Student: The target is a bacterial plasmid stabilization system protein: MNVEVLDEARLDIAEGVAFYDHQSDGAGDYFFERIFDDIDALKDTAGIHETHFGFHRKIASRHPYLIYYRIIGTGVEVVAVLDGRGRPSDIEVVLRRR

The starting nanobody is: EVKLVESGGGLVQPGGSLRLSCAASGFDIFLRSMGWYRQTPGKQRDLVADINYRGKTNYGDSVKGRFTISRDNTKNTVYLQMNSLKPEDTAVYYCARADSPLSDNYAYWGQGTQVTVSS

Structure prediction before any mutation:
Amino acid sequence: MNVEVLDEARLDIAEGVAFYDHQSDGAGDYFFERIFDDIDALKDTAGIHETHFGFHRKIASRHPYLIYYRIIGTGVEVVAVLDGRGRPSDIEVVLRRR
Amino acid sequence: EVKLVESGGGLVQPGGSLRLSCAASGFDIFLRSMGWYRQTPGKQRDLVADINYRGKTNYGDSVKGRFTISRDNTKNTVYLQMNSLKPEDTAVYYCARADSPLSDNYAYWGQGTQVTVSS
């Protein structure tokens, strides 16, 4: 399966990188690399994750982040990459606009 | 399927300019380090320029100040603006993709585009 990342999800990832950059040197790059690994794995694992708010939800392997995606035809579309420590109602509002 | 298609090569006089384009498909260039390499017959490929996922750029010593790498994520395309061209810049130019976001191991290559700088 091909994996595509929505523009809004690209911005989500950039926000996460910036957040971890403020924590320590190298943390943003580590975050990006681990999120990339999780997204890339969807080429083989898409569809196995439970749905939340109408999207499949993968829990990031190394960070408290949630990767929301949908399957369109033979492809995967990542719609959001969000901090999982936030309120679920805030996450639902974000996903409605995606 | 990963594809990299270079264009914009050609014949140009010394001091002239060219802009190379690399149209990428099958992957999102946002998630990757992308680069331009060049090769003359009988020699190894040399780094010309690369750009990482954060937009940080690196240039070979012989092209610093004359060449500029850039990208357009909305067109999934990487560019190489080449100014003040010299005969020594004559080569086949290849677009390349790294195998991971932070790697400098370039594993995927286009077919190349010929740039010839000659009077």

Tutor: All structures and binding effects discussed here are computed predictions, not laboratory measurements.

Student: Numbering each chain sequentially, the first mutant changes binder Leu31 to Tyr, Arg54 to Ile and Leu102 to His. What happens?

Tutor: Leu31, in CDR1, touches target Phe32 and Phe36. Arg54, in CDR2, forms salt bridges with target Asp21 and Asp29, and Leu102, in CDR3, rests against target Asp29 and Glu33. The mutant underperforms the starting design, our baseline, in silico. It has no reliable bound structure. Losing the salt bridges is a plausible cost, but the mutations cannot be judged separately.

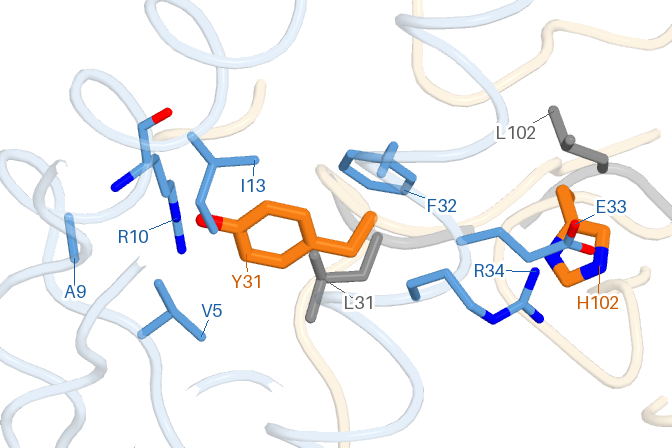
Binder Leu102 to His and Leu31 to Tyr, overlaid on the baseline pose, with old side chains gray, new ones orange and target residues, including Phe32 and Glu33, blue. These views use one predicted model apiece and draw its polar contacts as dashes; the text follows the consensus of the predictions, so the two can differ.

Student: What about binder Arg32 to His, Tyr53 to Leu and Leu102 to Lys?

Tutor: Arg32, in CDR1, lies against target Phe36. Tyr53, in CDR2, hydrogen-bonds to target Asp29 and touches target Phe32, while Leu102 meets target Asp29 and Glu33. This combination is predicted to bind worse. Its placement is uncertain, though leucine at 53 could not keep the tyrosine's hydrogen bond.

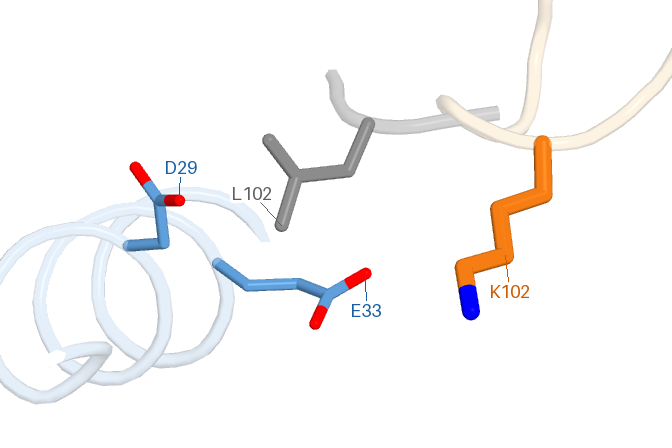
Binder Leu102 to Lys, overlaid on the baseline pose beside target Asp29 and Glu33.

Student: And binder Asp28 to Thr alone?

Tutor: Asp28, in CDR1, makes a salt bridge with target Arg10. The calculation disfavors the mutation. No dependable pose emerges, but threonine is neutral, so the lost charge pairing is a likely cause.

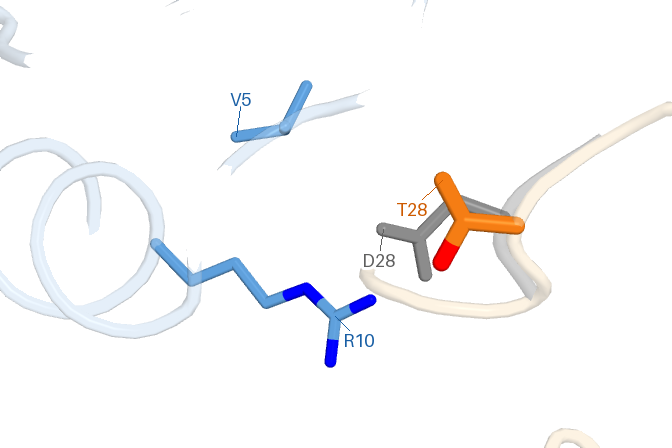
Binder Asp28 to Thr, superimposed on the baseline pose near target Val5 and Arg10.

Student: How does binder Leu31 to Gln fare?

Tutor: Leu31 contacts target Phe32 and Phe36. The mutant is about level by the score, so the baseline stays. Gln31 retains only Phe36. Elsewhere, binder Phe30 gains target Phe36, framework Asn73 gains target Arg10, binder Pro101 trades target Phe36 for Glu33, and binder Arg32 loses Phe36. These gains and losses may roughly cancel.

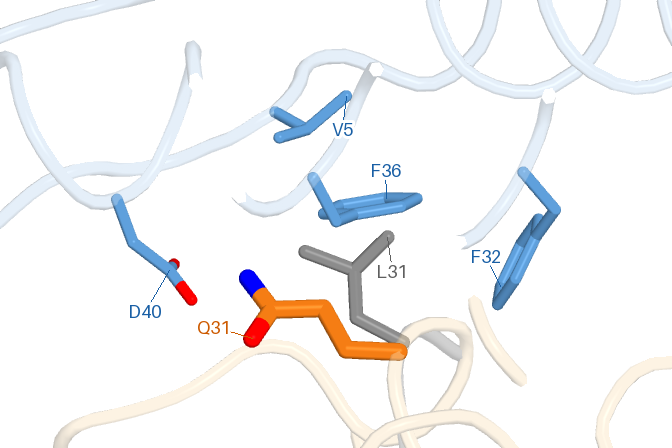
Binder Leu31 to Gln, with target Val5, Phe32, Phe36 and Asp40.

Student: What does binder Tyr53 to Trp do?

Tutor: It replaces the residue that bonds to target Asp29 and leans on target Phe32. The mutant is predicted to bind more weakly. Its contacts cannot be assigned, but tryptophan is bulkier and lacks the hydroxyl, suggesting that an aromatic ring alone is insufficient.

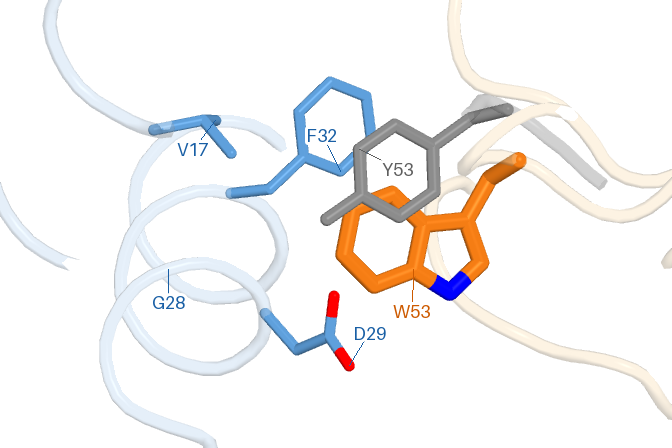
Binder Tyr53 to Trp, overlaid on the baseline pose among target Val17, Gly28, Asp29 and Phe32.

Student: And binder Asp28 to Pro?

Tutor: Again this is the aspartate paired with target Arg10. The result is inferior by the score, with no trustworthy pose. Proline removes the charge, as threonine does, and may also constrain the loop.

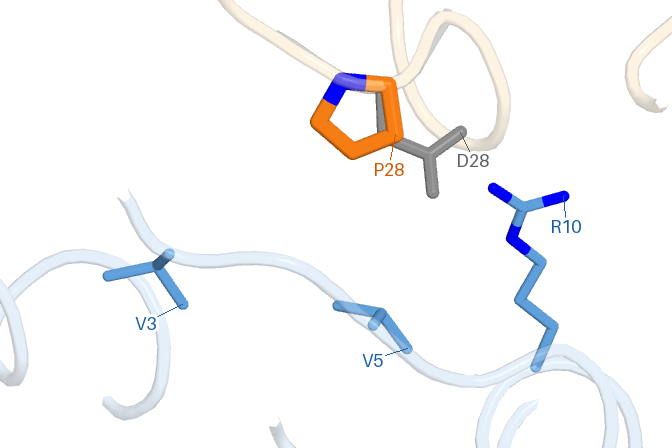
Binder Asp28 to Pro, placed on the baseline pose near target Val3, Val5 and Arg10.

Student: What comes of binder Arg32 to Tyr?

Tutor: Arg32 lies against target Phe36, with no salt bridge to the target. The mutant outperforms the baseline in silico by a wide margin and replaces it. Tyr32 still touches Phe36, while binder Asp28 gains a hydrogen bond to the backbone of target Val5, and binder Asn73 reaches target Arg10. A ring probably suits the nonpolar phenylalanine better than a flexible, charged chain does, and may help seat CDR1.

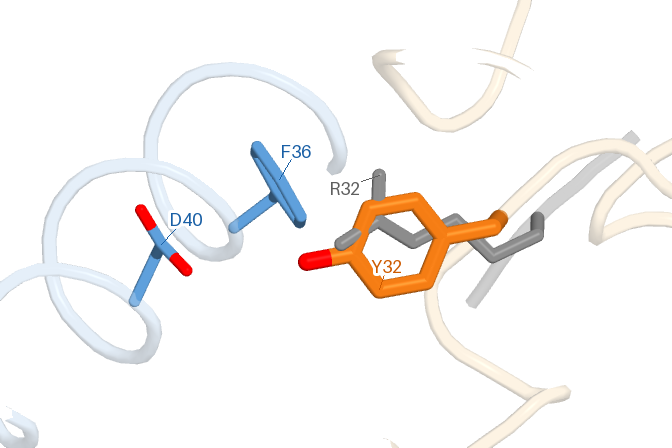
Binder Arg32 to Tyr, with target Phe36 and Asp40.

Student: With Tyr32 carried forward, what about binder Tyr53 to Arg?

Tutor: Tyr53 still engages target Asp29 and Phe32. The calculation strongly disfavors this mutant and cannot place it reliably. Arginine could in principle pair with aspartate, but the site seems to prefer tyrosine's combination of ring and hydroxyl.

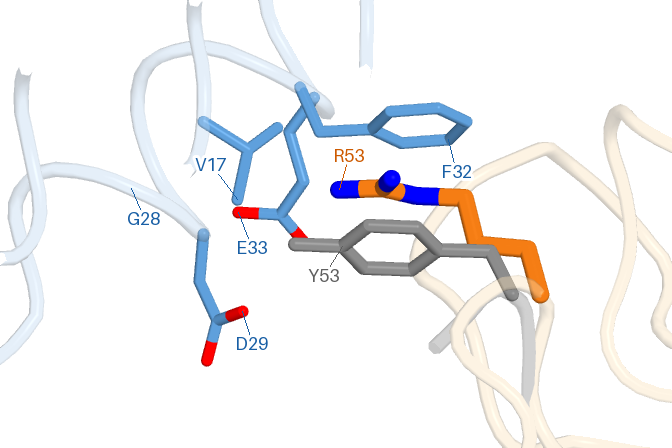
Binder Tyr53 to Arg, overlaid on the baseline pose near target Val17, Asp29 and Phe32.

Student: Suppose binder Phe27 to Tyr, Tyr53 to Arg and Leu102 to Val come together?

Tutor: Phe27, in CDR1, only grazes target Asn2. Tyr53 contacts target Asp29 and Phe32, and Leu102 target Asp29 and Glu33. This mutant is predicted to bind far worse, and its pose is unresolved. Arg53 is very costly alone and could explain that, so we learn little about the other two.

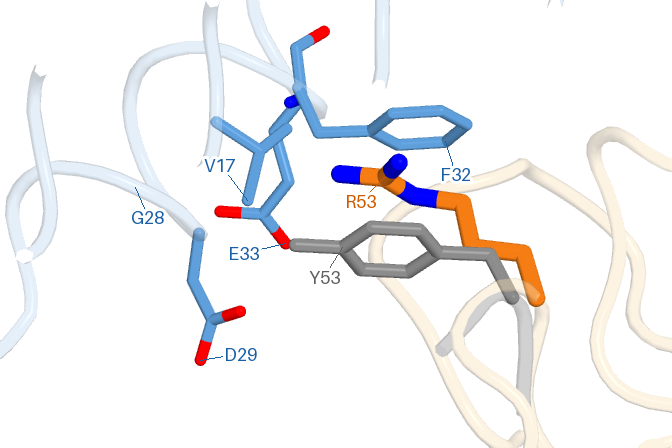
Binder Tyr53 to Arg in the triple mutant, overlaid on the baseline pose near target Asp29, Phe32 and Glu33.

Student: What about binder Gly26 to Leu, Asp28 to Val and Tyr32 to Met?

Tutor: All lie in CDR1. Gly26 brushes target Asn2, Asp28 bonds to target Arg10 and the Val5 backbone, and Tyr32 touches target Phe36. By the score, the mutant is far inferior. No convincing complex is modelled. Losing both the acid and the ring may matter, but their shares are unknown.

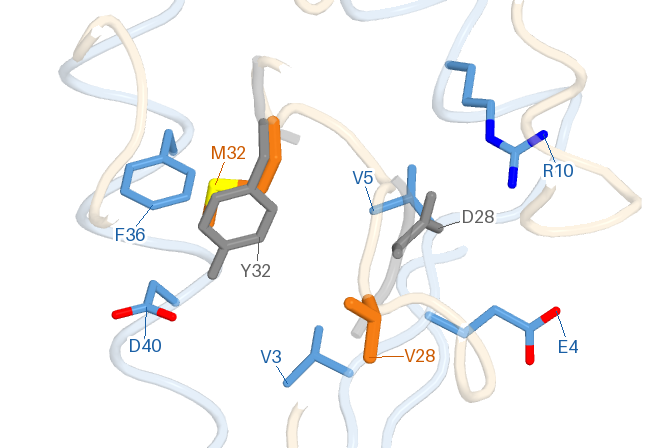
Binder Asp28 to Val and Tyr32 to Met, superimposed on the baseline pose near target Val5, Arg10 and Phe36.

Student: And binder Asp28 to Tyr by itself?

Tutor: Asp28 holds target Arg10 and the backbone of target Val5. Predicted binding is much weaker with tyrosine. The pose is again uncertain, but threonine, proline and tyrosine differ widely in shape and all lack a negative charge, which points to the charge as important.

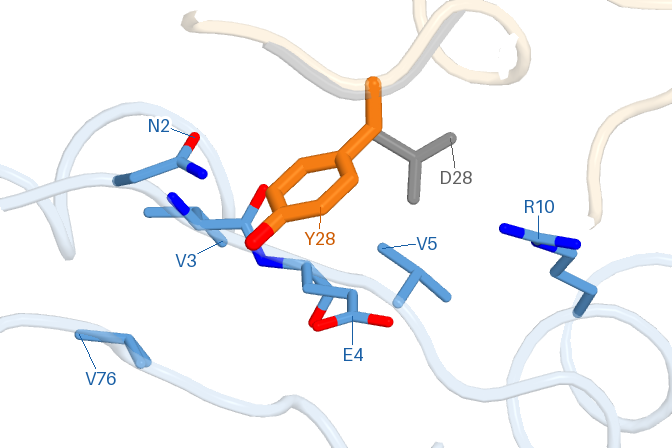
Binder Asp28 to Tyr, overlaid on the baseline pose near target Glu4, Val5 and Arg10.

Student: How does binder Phe27 to His compare?

Tutor: Phe27 has just a glancing contact with target Asn2. The mutant underperforms heavily in silico. His27 skims target Val3, and binder Asn73 loses target Arg10. Those small changes hardly explain the result; perhaps phenylalanine supports the shape of CDR1 from within.

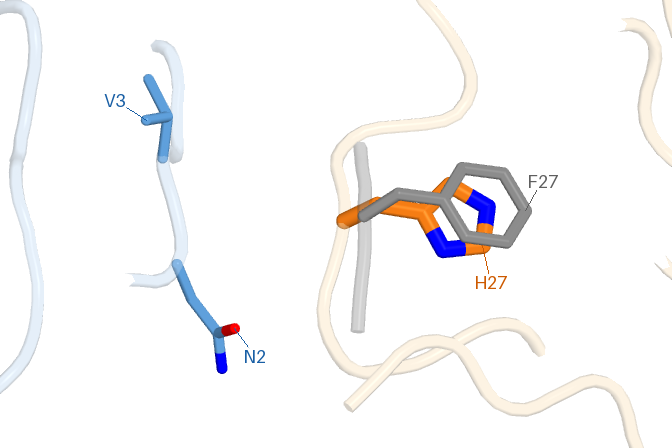
Binder Phe27 to His, with target Asn2 and Val3.

Student: What of binder Leu31 to Ile, Tyr53 to Met and Leu102 to Arg?

Tutor: In this baseline, Leu31 touches target Val5 and Phe36, Tyr53 target Asp29 and Phe32, and Leu102 target Asp29 and Glu33. The set is strongly disfavored by the calculation and yields no credible pose. That fits the other Tyr53 replacements, although any of the three could contribute.

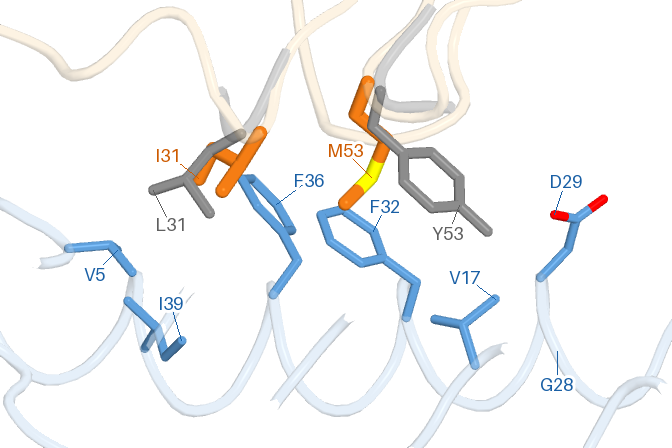
Binder Leu31 to Ile and Tyr53 to Met, placed on the baseline pose near target Val5, Asp29, Phe32 and Phe36.

Student: What happens with binder Ser100 to Arg?

Tutor: Ser100, in CDR3, has no consistent contact with the target. The mutant is predicted to bind more tightly and becomes the baseline. Arg100 forms salt bridges with target Glu33 and Asp37 and lies against target Phe36, while binder Asp28 adds packing against target Val5. The long, positive side chain apparently reaches acids that serine cannot, outweighing any repulsion from nearby target Arg34.

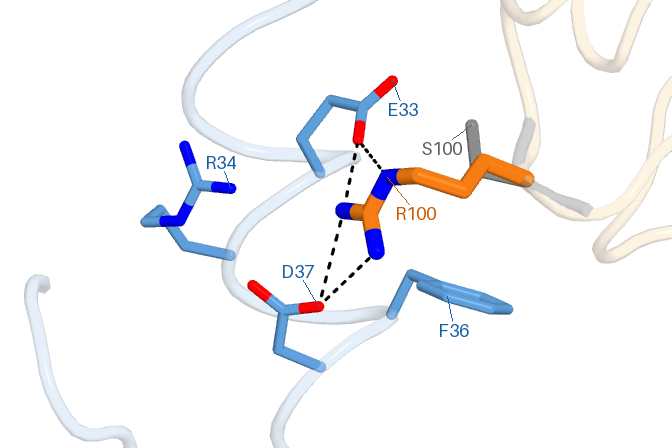
Binder Ser100 to Arg, with target Glu33, Arg34, Phe36 and Asp37.

Student: Keeping Tyr32 and Arg100, what about binder Phe30 to Met?

Tutor: Phe30, in CDR1, nestles against target Arg10, Ile13 and Phe32. Methionine is far inferior by the score. It keeps only Arg10, and although binder Leu31 picks up target Phe32, both it and binder Asp28 lose target Val5. The broad, rigid ring probably fills this patch and steadies its neighbors in a way that a flexible chain cannot.

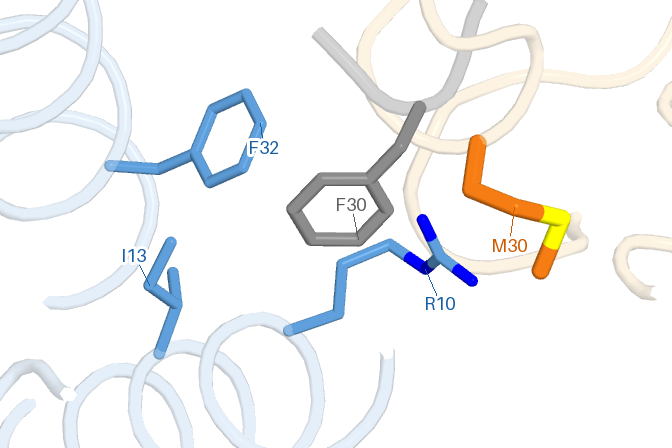
Binder Phe30 to Met, with target Arg10, Ile13 and Phe32.

Student: And binder Leu31 to Phe, Asp104 to Arg and Asn105 to Asp?

Tutor: Leu31 touches target Val5 and Phe36, whereas the two CDR3 residues make no lasting target contact. The calculation favors this mutant, so all three mutations enter the baseline. Phe31 keeps both partners and adds target Ile13 and Phe32, though binder Asp28 loses its contacts with Val5. Arg104 and Asp105 still do not steadily engage the target. Fuller coverage of the hydrophobic patch is a plausible reason, but Phe31 is not tested alone, and the others could act through loop shape or charge.

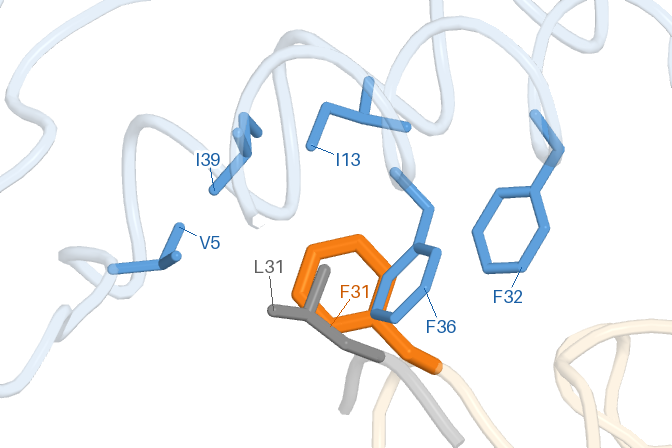
Binder Leu31 to Phe, with target Val5, Ile13, Phe32, Phe36 and Ile39.

Student: What does binder Arg100 to Tyr do?

Tutor: In the current baseline, Arg100 only brushes target Glu33. The mutant is predicted to bind about equally well, so arginine stays. Tyr100 rests against target Glu33 and Phe36 and hydrogen-bonds to target Arg34 and Asp37. These added contacts bring no clear advantage, suggesting that either large, polar side chain can serve here.

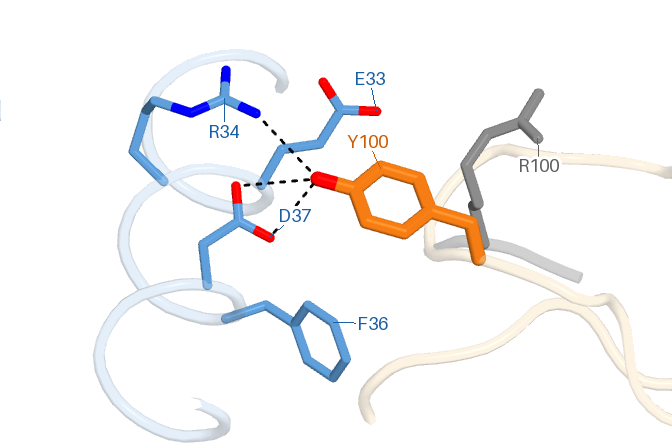
Binder Arg100 to Tyr, with target Glu33, Arg34, Phe36 and Asp37.

Student: Which design is best overall?

Tutor: It carries Leu31 to Phe, Arg32 to Tyr, Ser100 to Arg, Asp104 to Arg and Asn105 to Asp. It is predicted to bind far better than the start, with a confidently modelled interface.

Its sequence is: EVKLVESGGGLVQPGGSLRLSCAASGFDIFFYSMGWYRQTPGKQRDLVADINYRGKTNYGDSVKGRFTISRDNTKNTVYLQMNSLKPEDTAVYYCARADRPLSRDYAYWGQGTQVTVSS

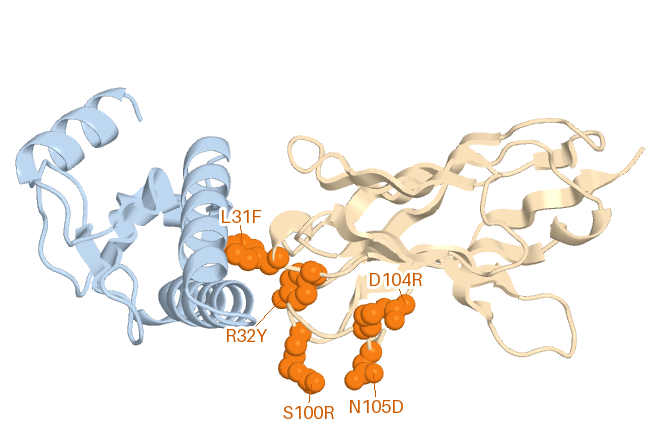
The whole final complex, with the target pale blue, the binder pale orange and side chains that differ from the start as orange spheres.

Student: So what does this target want from a binder?

Tutor: The predictions favor aromatic rings over the hydrophobic patch formed by target Val5, on a strand, and the helical residues Ile13, Phe32 and Phe36. Binder Phe30, Phe31 and Tyr32 supply them, with Pro101 alongside. Single mutations support Phe30 and Tyr32, while the case for Phe31 is less direct.

Around that patch, they favor matched polar partners: an acid at binder 28 for target Arg10, and tyrosine at binder 53, bonding to target Asp29 while touching Val17 and Phe32. Binder Arg54 pairs with target Asp21 and Asp29, and binder Leu102 meets target Asp29 and Glu33, though neither is mutated alone. At binder 100, arginine is favored over serine and tyrosine does about as well as arginine, so a salt bridge there seems optional.

The changes to avoid in the binder, by these predictions, are removing the charge at 28, replacing Tyr53, exchanging Phe30 for methionine, and putting histidine at 27, a position that matters despite scarcely meeting the target.